# Mutating a minibinder against a TfoX domain

The target is a TfoX N-terminal domain-containing protein from Microbacterium.

Target sequence: MAADRRIAEFIRDQLAELGDVQIKRLFSGWGLVLHGEFIGAVLGDEFYLKVDPYAFDRMSAEGGHAFSYTRKDGRLVTIDKWCSVPDAHLDNAASLTEYVRNMTGVL

Starting binder: QEEFDMDESEMRDAMMMFLQMVADLMEQMMEQGGSEDDLEEVFREAKEDMKEGFSEDYERMFRQFMRNNRVRRTYEREFDRAFNRVRERFRRR

Predicted starting complex, target first:
């Protein structure tokens, strides 16, 4: 999964103004940790933020979506506390940093 | 294909993140009108969904990880702790 790590390293570097963002290997991707807490994760080729319902609604209005997976019985499970960041914000460090601050409240 | 070579520290971090996601799911389900009895069922189902939510390659790696009795007991203990934290929060509401 070298490509997934490169995405996580890119996101970490984009967020350097938040502080010492670290990436940690997960079973299915890479977690982003700030001040000892997971603030988000890169799963597949998408960056998810841990958010409250208000932030979820705002992010989904811009094209974000809940993290989801399909059970073996075909049932879809979604976790609204983990919402994808729209691609438009990933290309610019200032844009991404401000987006993360606005949606998560981290300083 | 590609080898999933995670050391014990990386496996612990991955397990704890996964457990946090399970706790988040349980909280969401309880906020949608679940009862304490539903919580135990949700917990059991989330435990099975956790195993099913991985890709086939990661599922095999997780099963290999769980073959170690010390590691498996640590995982089970941490999973039970996560469940109890959620239960305690709902009891204090």
């Amino acid at each position: 999964m070298a490509a997934d790590r490169r995405i996580a390293e890119f996101i970490r570097d984009q967020l350097a103004e938040l502080g010492d963002v670290q990436i940690k290997r997960l079973f299915s991707g890479w977690g982003l940790v700030l001040h000892g807490e997971f603030i988000g994760a890169v799963l597949g080729d998408e960056f998810y933020l841990k958010v409250d319902p208000y932030a979820f609604d705002r992010m989904s209005a811009e094209g974000g979506h809940a993290f989801s997976y399909t059970r073996k019985d075909g049932r879809l499970v979604t976790i609204d506390k983990w919402c994808s960041v729209p691609d438009a914000h990933l290309d610019n460090a200032a844009s991404l940093t401000e987006y993360v601050r606005n949606m998560t409240g981290v300083l | 294909q590609e080898e999933f070579d995670m050391d014990e520290s990386e496996m612990r971090d991955a397990m704890m993140m996964f457990l946090q996601m399970v706790a988040d799911l349980m909280e969401q389900m309880m906020e949608q009108g679940g009862s304490e009895d539903d919580l135990e069922e949700v917990f059991r189902e989330a435990k099975e969904d956790m195993k099913e939510g991985f890709s086939e390659d990661y599922e095999r790696m997780f099963r290999q990880f769980m073959r170690n009795n010390r590691v498996r007991r640590t995982y089970e203990r941490e999973f039970d702790r996560a469940f109890n934290r959620v239960r305690e929060r709902f009891r204090r509401r």

Every structure and binding outcome here is a computational prediction, and none has been measured.

## The binder's helices and the target's surface

Q: Binder F62, in helix 3, has no steady contact with the target. What does F62V do?

A: Predicted binding is essentially unchanged. The valine reaches target F27, with no apparent benefit. The starting design remains the current lead, and variants that fail to improve on the lead are set aside.

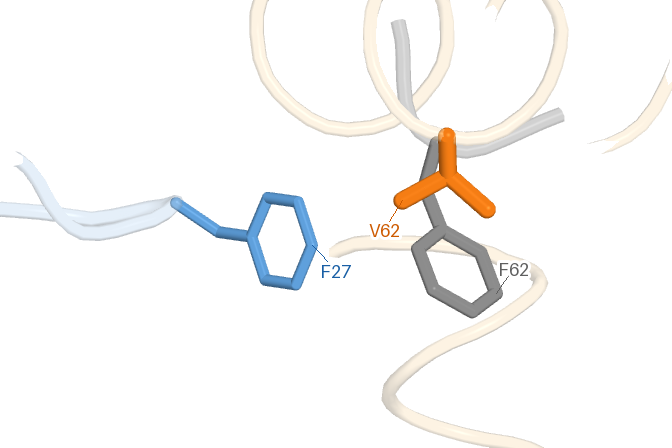
F62V beside target F27, with the old side chain gray, the new one orange and target residues blue. The close-ups each come from a single predicted structure, whose polar contacts are dashed; the text goes by what most predictions agree on, which may be fewer bonds.

Q: Binder Q28 hydrogen-bonds to the backbone of target T78 and D80, E45 pairs with target R71 and R75, and F54 rests on target F27. What if Q28I, E45D and F54L come together?

A: The variant is far less likely to bind, by the model, and has no reliable placement. Isoleucine cannot make glutamine's side-chain hydrogen bonds, but any of the mutations could be responsible.

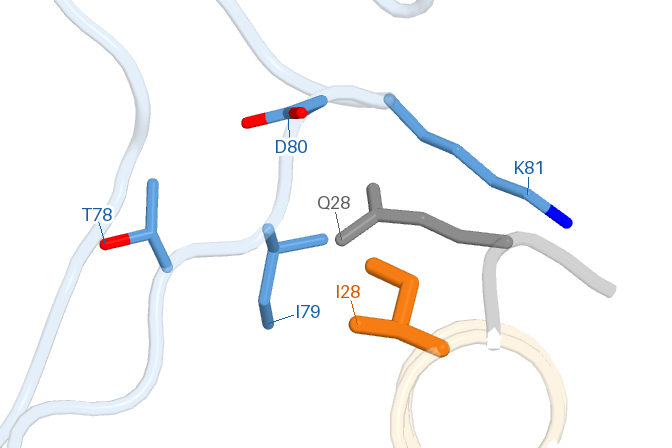
Q28I with target T78, I79, D80 and K81.

Q: Binder L25 lies against target V77 and I79. How does L25I fare?

A: It is predicted to be tolerated, without gain. The binder shifts, and isoleucine touches target Y69 and I79. This hydrophobic patch seems to accept either shape.

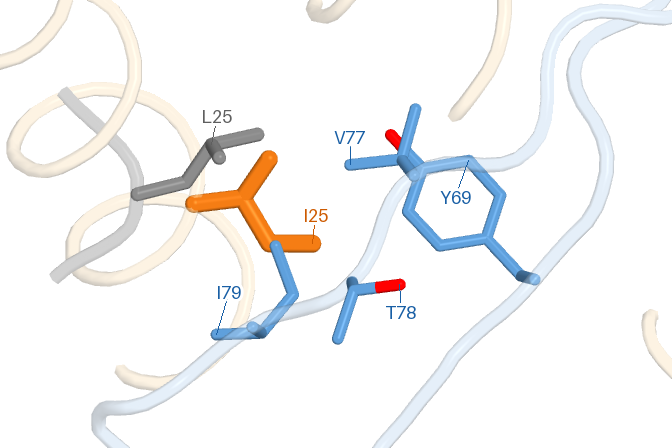
L25I with target Y69, V77, T78 and I79.

Q: What about E45F with Y58W, where the glutamate forms salt bridges to target R71 and R75 and the tyrosine touches target F27?

A: The pair is predicted to weaken binding, and the docking becomes uncertain. Lost charge pairing or added bulk could explain it.

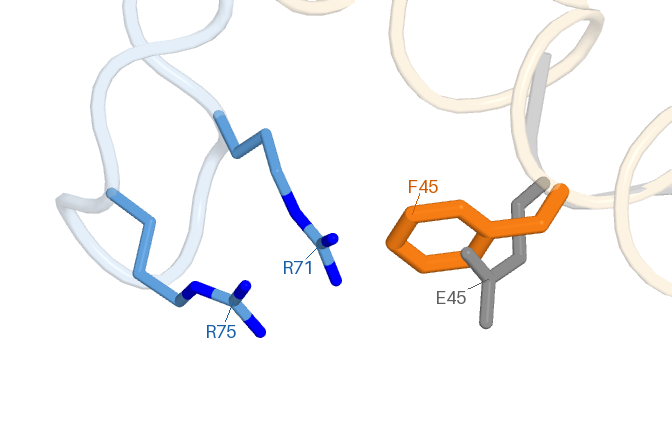
E45F with target R71 and R75.

## Helix 1 and the flank of helix 2

Q: Binder M17 nestles among target L26, F38 and W82, while Q28 holds the backbone of target T78 and D80. What follows from M17S with Q28H?

A: They are predicted to be severely damaging, leaving no dependable pose. Serine would leave a hydrophobic site underfilled, though the histidine may share the blame.

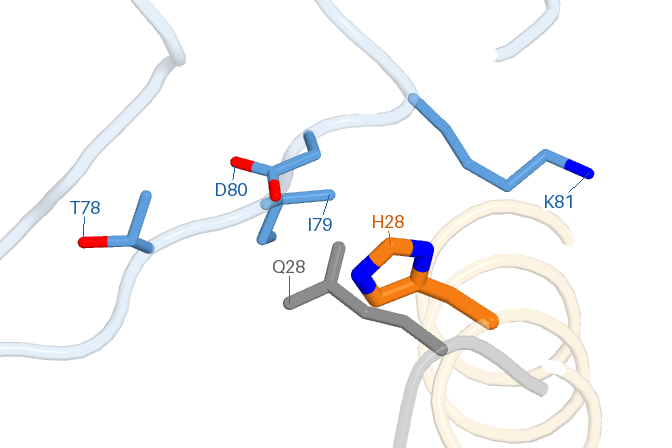
Q28H with target T78, I79, D80 and K81.

Q: What if only that methionine changes, as M17N?

A: This is predicted to impair binding, again without a settled pose. A short polar amide probably cannot replace a long, flexible, nonpolar chain among these target residues.

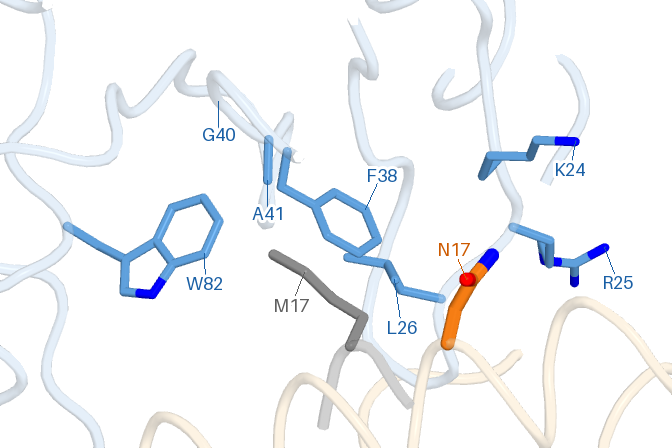
M17N with target residues including L26, F38 and W82.

Q: Binder E52 leans on target K72. What does reversing its charge with E52K do?

A: By the model, the variant is less likely to bind. Its placement is unclear, but lysine plausibly meets repulsion from target R71 and K72.

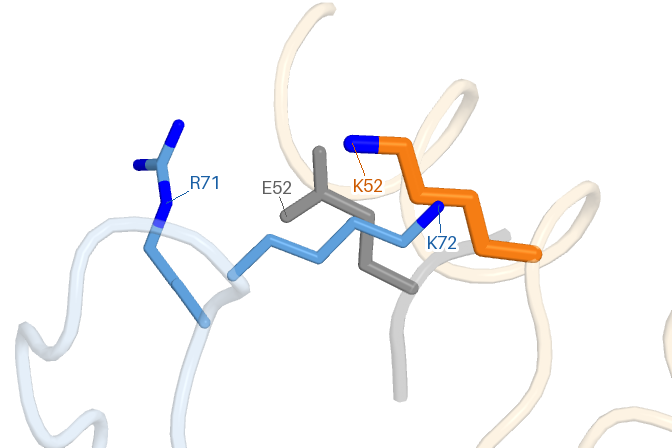
E52K, laid onto the earlier design's pose, with target R71 and K72.

Q: Binder A14 sits against target L26 and F27. What happens with A14S?

A: It is predicted to strengthen binding, and the variant becomes the current lead. Serine hydrogen-bonds to the backbone of target R25, and the binder shifts, bringing its Q20 and M21 onto target F38. A small hydroxyl probably helps fix helix 1 against this strand.

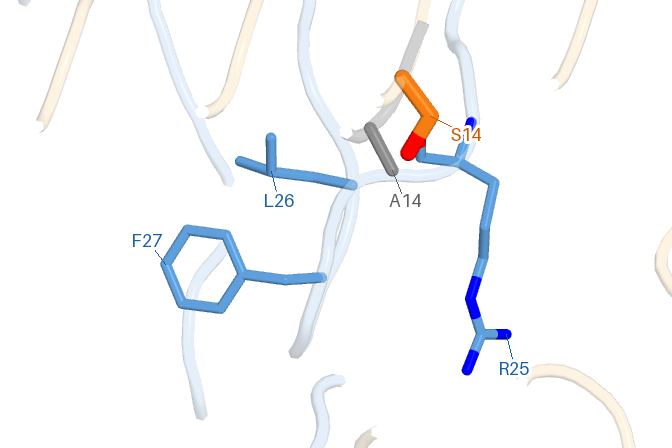
A14S with target R25, L26 and F27.

## Helices 2 and 3

Q: In the current lead, binder G53 and M61 have no steady contacts, and Y58 touches target R25. What do G53Y, Y58F and M61F do together?

A: They are predicted to be advantageous, and all are carried forward. The pose moves again: Y53 settles against target L43, F67 and Y69, F58 meets target F27, and F61 finds no steady partner. Filling the space beside glycine is an attractive explanation, but this variant cannot assign credit.

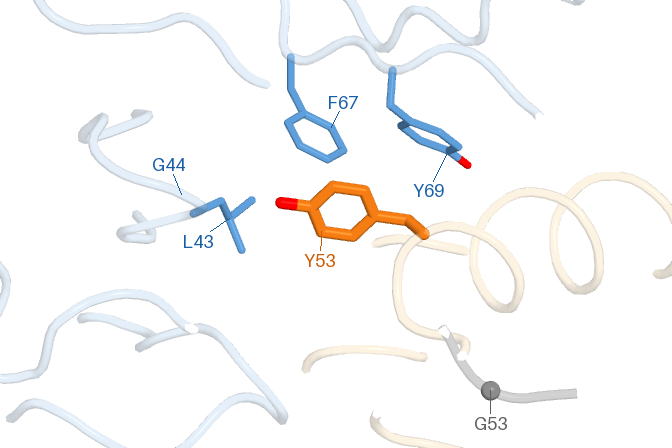
G53Y, with the old binder laid onto the new pose, beside target L43, G44, F67 and Y69.

Q: Neither binder E45 nor E48 now holds a steady contact. What comes of E45Q with E48D?

A: The pair is predicted to improve binding and joins the current lead. Q45 grazes target R71 and R75, D48 grazes R71, and binder E3 gains a backbone hydrogen bond to target R25. These modest changes do not clearly explain the gain.

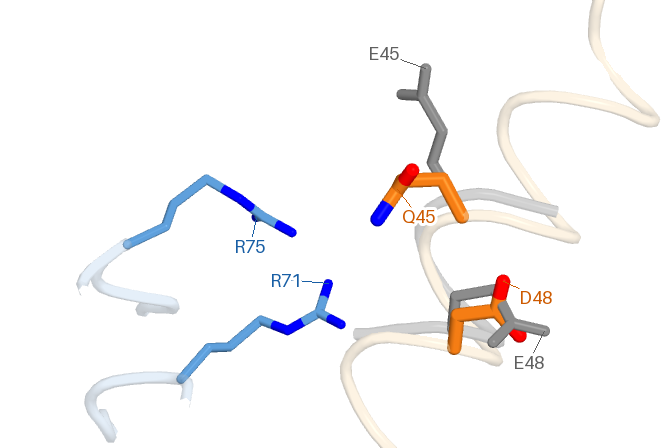
E45Q and E48D with target R71 and R75.

## Helix 1 and the surrounding residues

Q: Binder D24 forms a salt bridge with target K50, hydrogen-bonds to W82 and touches K81, while binder F65 contacts target F27. How do D24N and F65Y fare?

A: They are predicted to weaken binding sharply. N24 keeps only the K81 contact, Y65 leaves F27, and binder S14 loses its bond to target R25. The missing negative charge may matter, but its effect is not isolated.

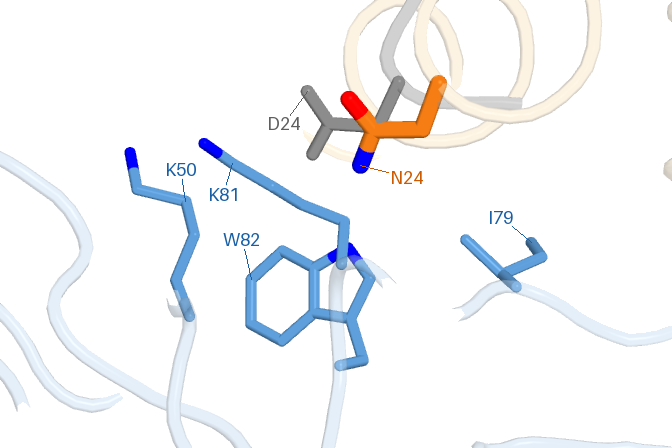
D24N with target K50, I79, K81 and W82.

Q: Binder D57 lies in a loop with no steady target contact. What does D57K do?

A: The model finds the variant much less likely to bind. Lysine has no steady partner either, yet binder S14 lets go of target R25, and binder M17 of target K24. Local contacts do not explain this, though added positive charge may suit this basic target surface poorly.

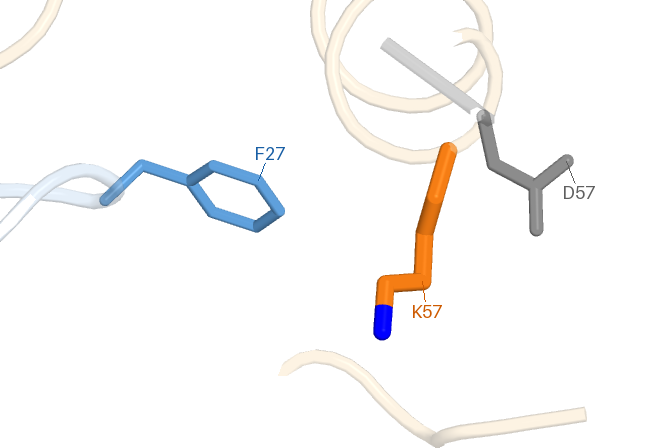
D57K with target F27.

Q: Binder S9, in helix 1, also lacks a steady contact. What about S9E?

A: Predicted binding stays about level, and the lead stands. Glutamate remains clear of the target. Binder E3 loses its backbone bond to target R25, suggesting that this bond is dispensable.

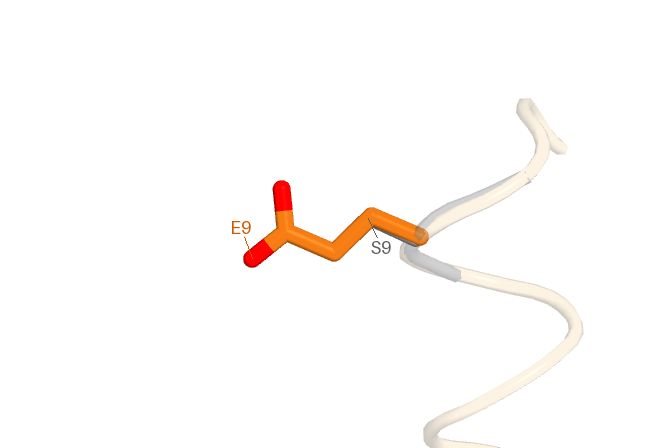
S9E, with no target residue close enough to be drawn.

Q: Binder M17 now touches target K24, L26, G31 and F38, while S55 has no steady partner. What follows from M17L with S55G?

A: The combination is predicted to be very damaging. Leucine keeps K24 and F38 but trades L26 and G31 for target V33, and G55 makes no steady contact. Branching may fit poorly here, or glycine may loosen the loop.

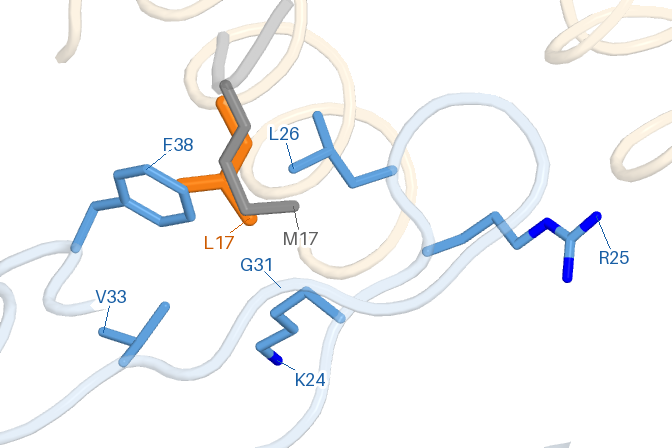
M17L with target K24, R25, L26, G31, V33 and F38.

## The contacts near target Y69, R71 and D80

Q: Binder E3 makes its backbone bond to target R25, while E52 pairs with target R71 and hydrogen-bonds to the K72 backbone. What do E3D and E52F do?

A: They are predicted to impair binding greatly. D3 disengages, and F52 still touches R71 and K72 but loses the polar bonds. Together with E52K, this suggests that position 52 prefers an acid, although E3D may contribute.

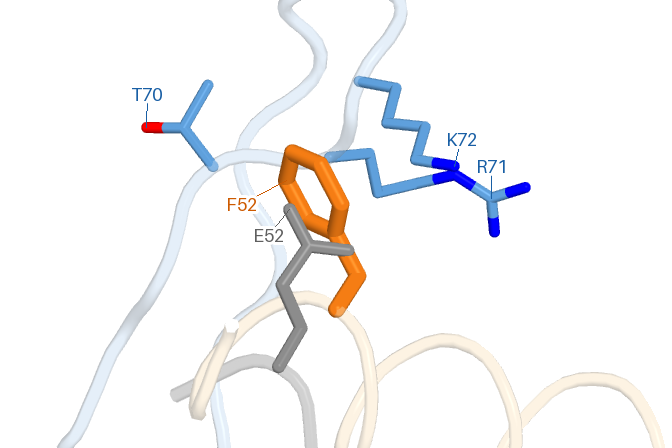
E52F with target T70, R71 and K72.

Q: Binder D24 engages target K50, K81 and W82, and D48 brushes target R71. Binder Y53 covers target L43, F67 and Y69 and hydrogen-bonds to the G44 backbone. What happens with D24G, D48V and Y53K?

A: This variant is far less likely to bind, by the model. G24 only skims K81, V48 has no steady contact, and K53 loses L43 and G44. Several anchors go at once, so no single cause emerges.

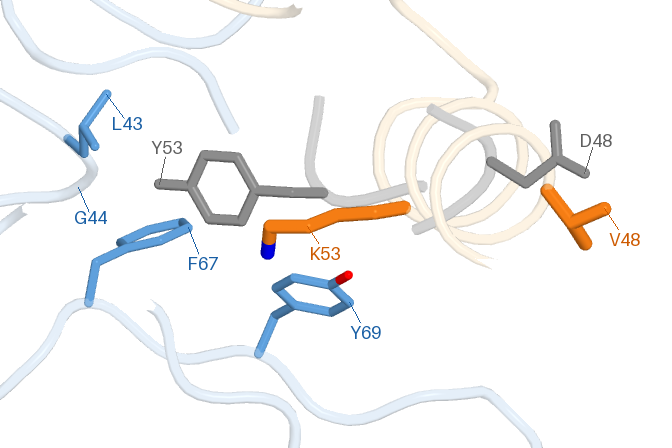
Y53K and D48V, with target L43, G44, F67 and Y69.

Q: Binder Q28 bonds to the backbone of target T78 and D80 and rests on I79. How does Q28D fare?

A: It is predicted to weaken binding. Aspartate keeps the D80 backbone bond and gains a salt bridge to target K81, but loses T78 and I79 and sits near D80's negative charge. Glutamine's reach and neutral amide probably fit better, consistent with the earlier variants here.

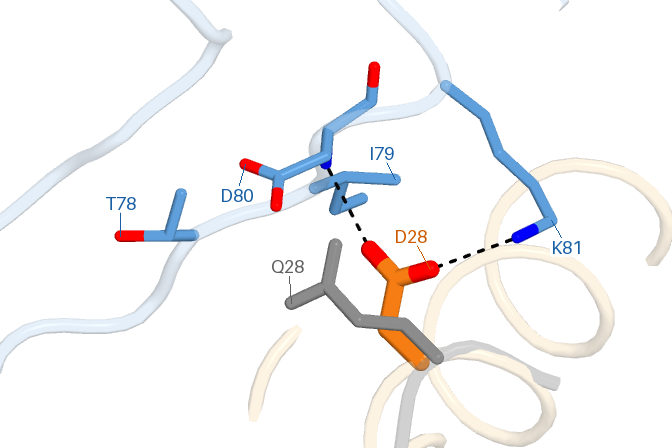
Q28D with target T78, I79, D80 and K81.

Q: What does Y53Q do alone, replacing the tyrosine that contacts target L43, G44, F67 and Y69?

A: The mutation is predicted to be damaging. Glutamine retains F67 and Y69 and makes a backbone bond with target M1, but gives up L43 and G44, as lysine did. Tyrosine's ring and hydroxyl appear to span this site better.

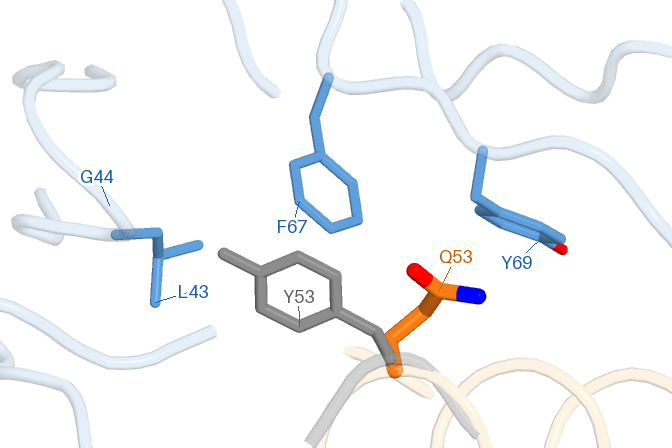
Y53Q with target L43, G44, F67 and Y69.

## The amino-terminal loop and helix 1

Q: Binder F4 touches target F27 and S28, D13 pairs with target K24, and M21 lies on target F38 and W82. What comes of F4Y, D13E and M21L?

A: Together they are predicted to impair binding. E13 and L21 keep their partners, while Y4 disengages and binder M6 leaves target F27. A displaced amino-terminal loop may be the cause, but the mutations are not tested separately.

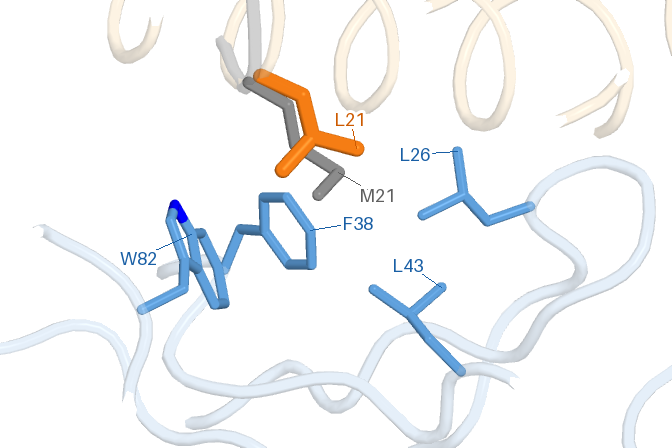
M21L with target L26, F38, L43 and W82.

## What the target wants

The best design carries A14S, E45Q, E48D, G53Y, Y58F and M61F. By the model, it is far more likely to bind than the starting design.

Final binder: QEEFDMDESEMRDSMMMFLQMVADLMEQMMEQGGSEDDLEEVFRQAKDDMKEYFSEDFERFFRQFMRNNRVRRTYEREFDRAFNRVRERFRRR

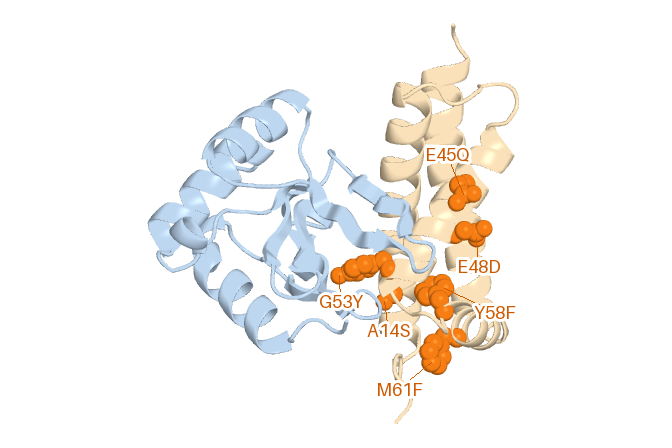
The final complex, with the target pale blue, the binder pale orange and the side chains that differ from the start as orange spheres.

The predictions favor a hydrophobic center. Binder M17 and M21 cover target F38, with methionine preferred at 17, while leucine or isoleucine at binder position 25 meets target I79. Binder F4, F18, F54, F58 and F65 gather around target F27, and tyrosine at binder position 53 spans target L43, F67 and Y69.

They also favor neutral polar side chains that reach the target's backbone: serine at binder position 14 for target R25, and glutamine at 28 for target T78 and D80. Acids face the target's basic residues, with binder D13 at K24, D24 at K50, and D49 and E52 at R71, although the evidence for D24 comes only from combined mutations.

The predictions argue against short polar residues at binder position 17, aspartate at 28, giving up the tyrosine at 53, and lysine at 52 or 57, even though 57 makes no steady contact with the target.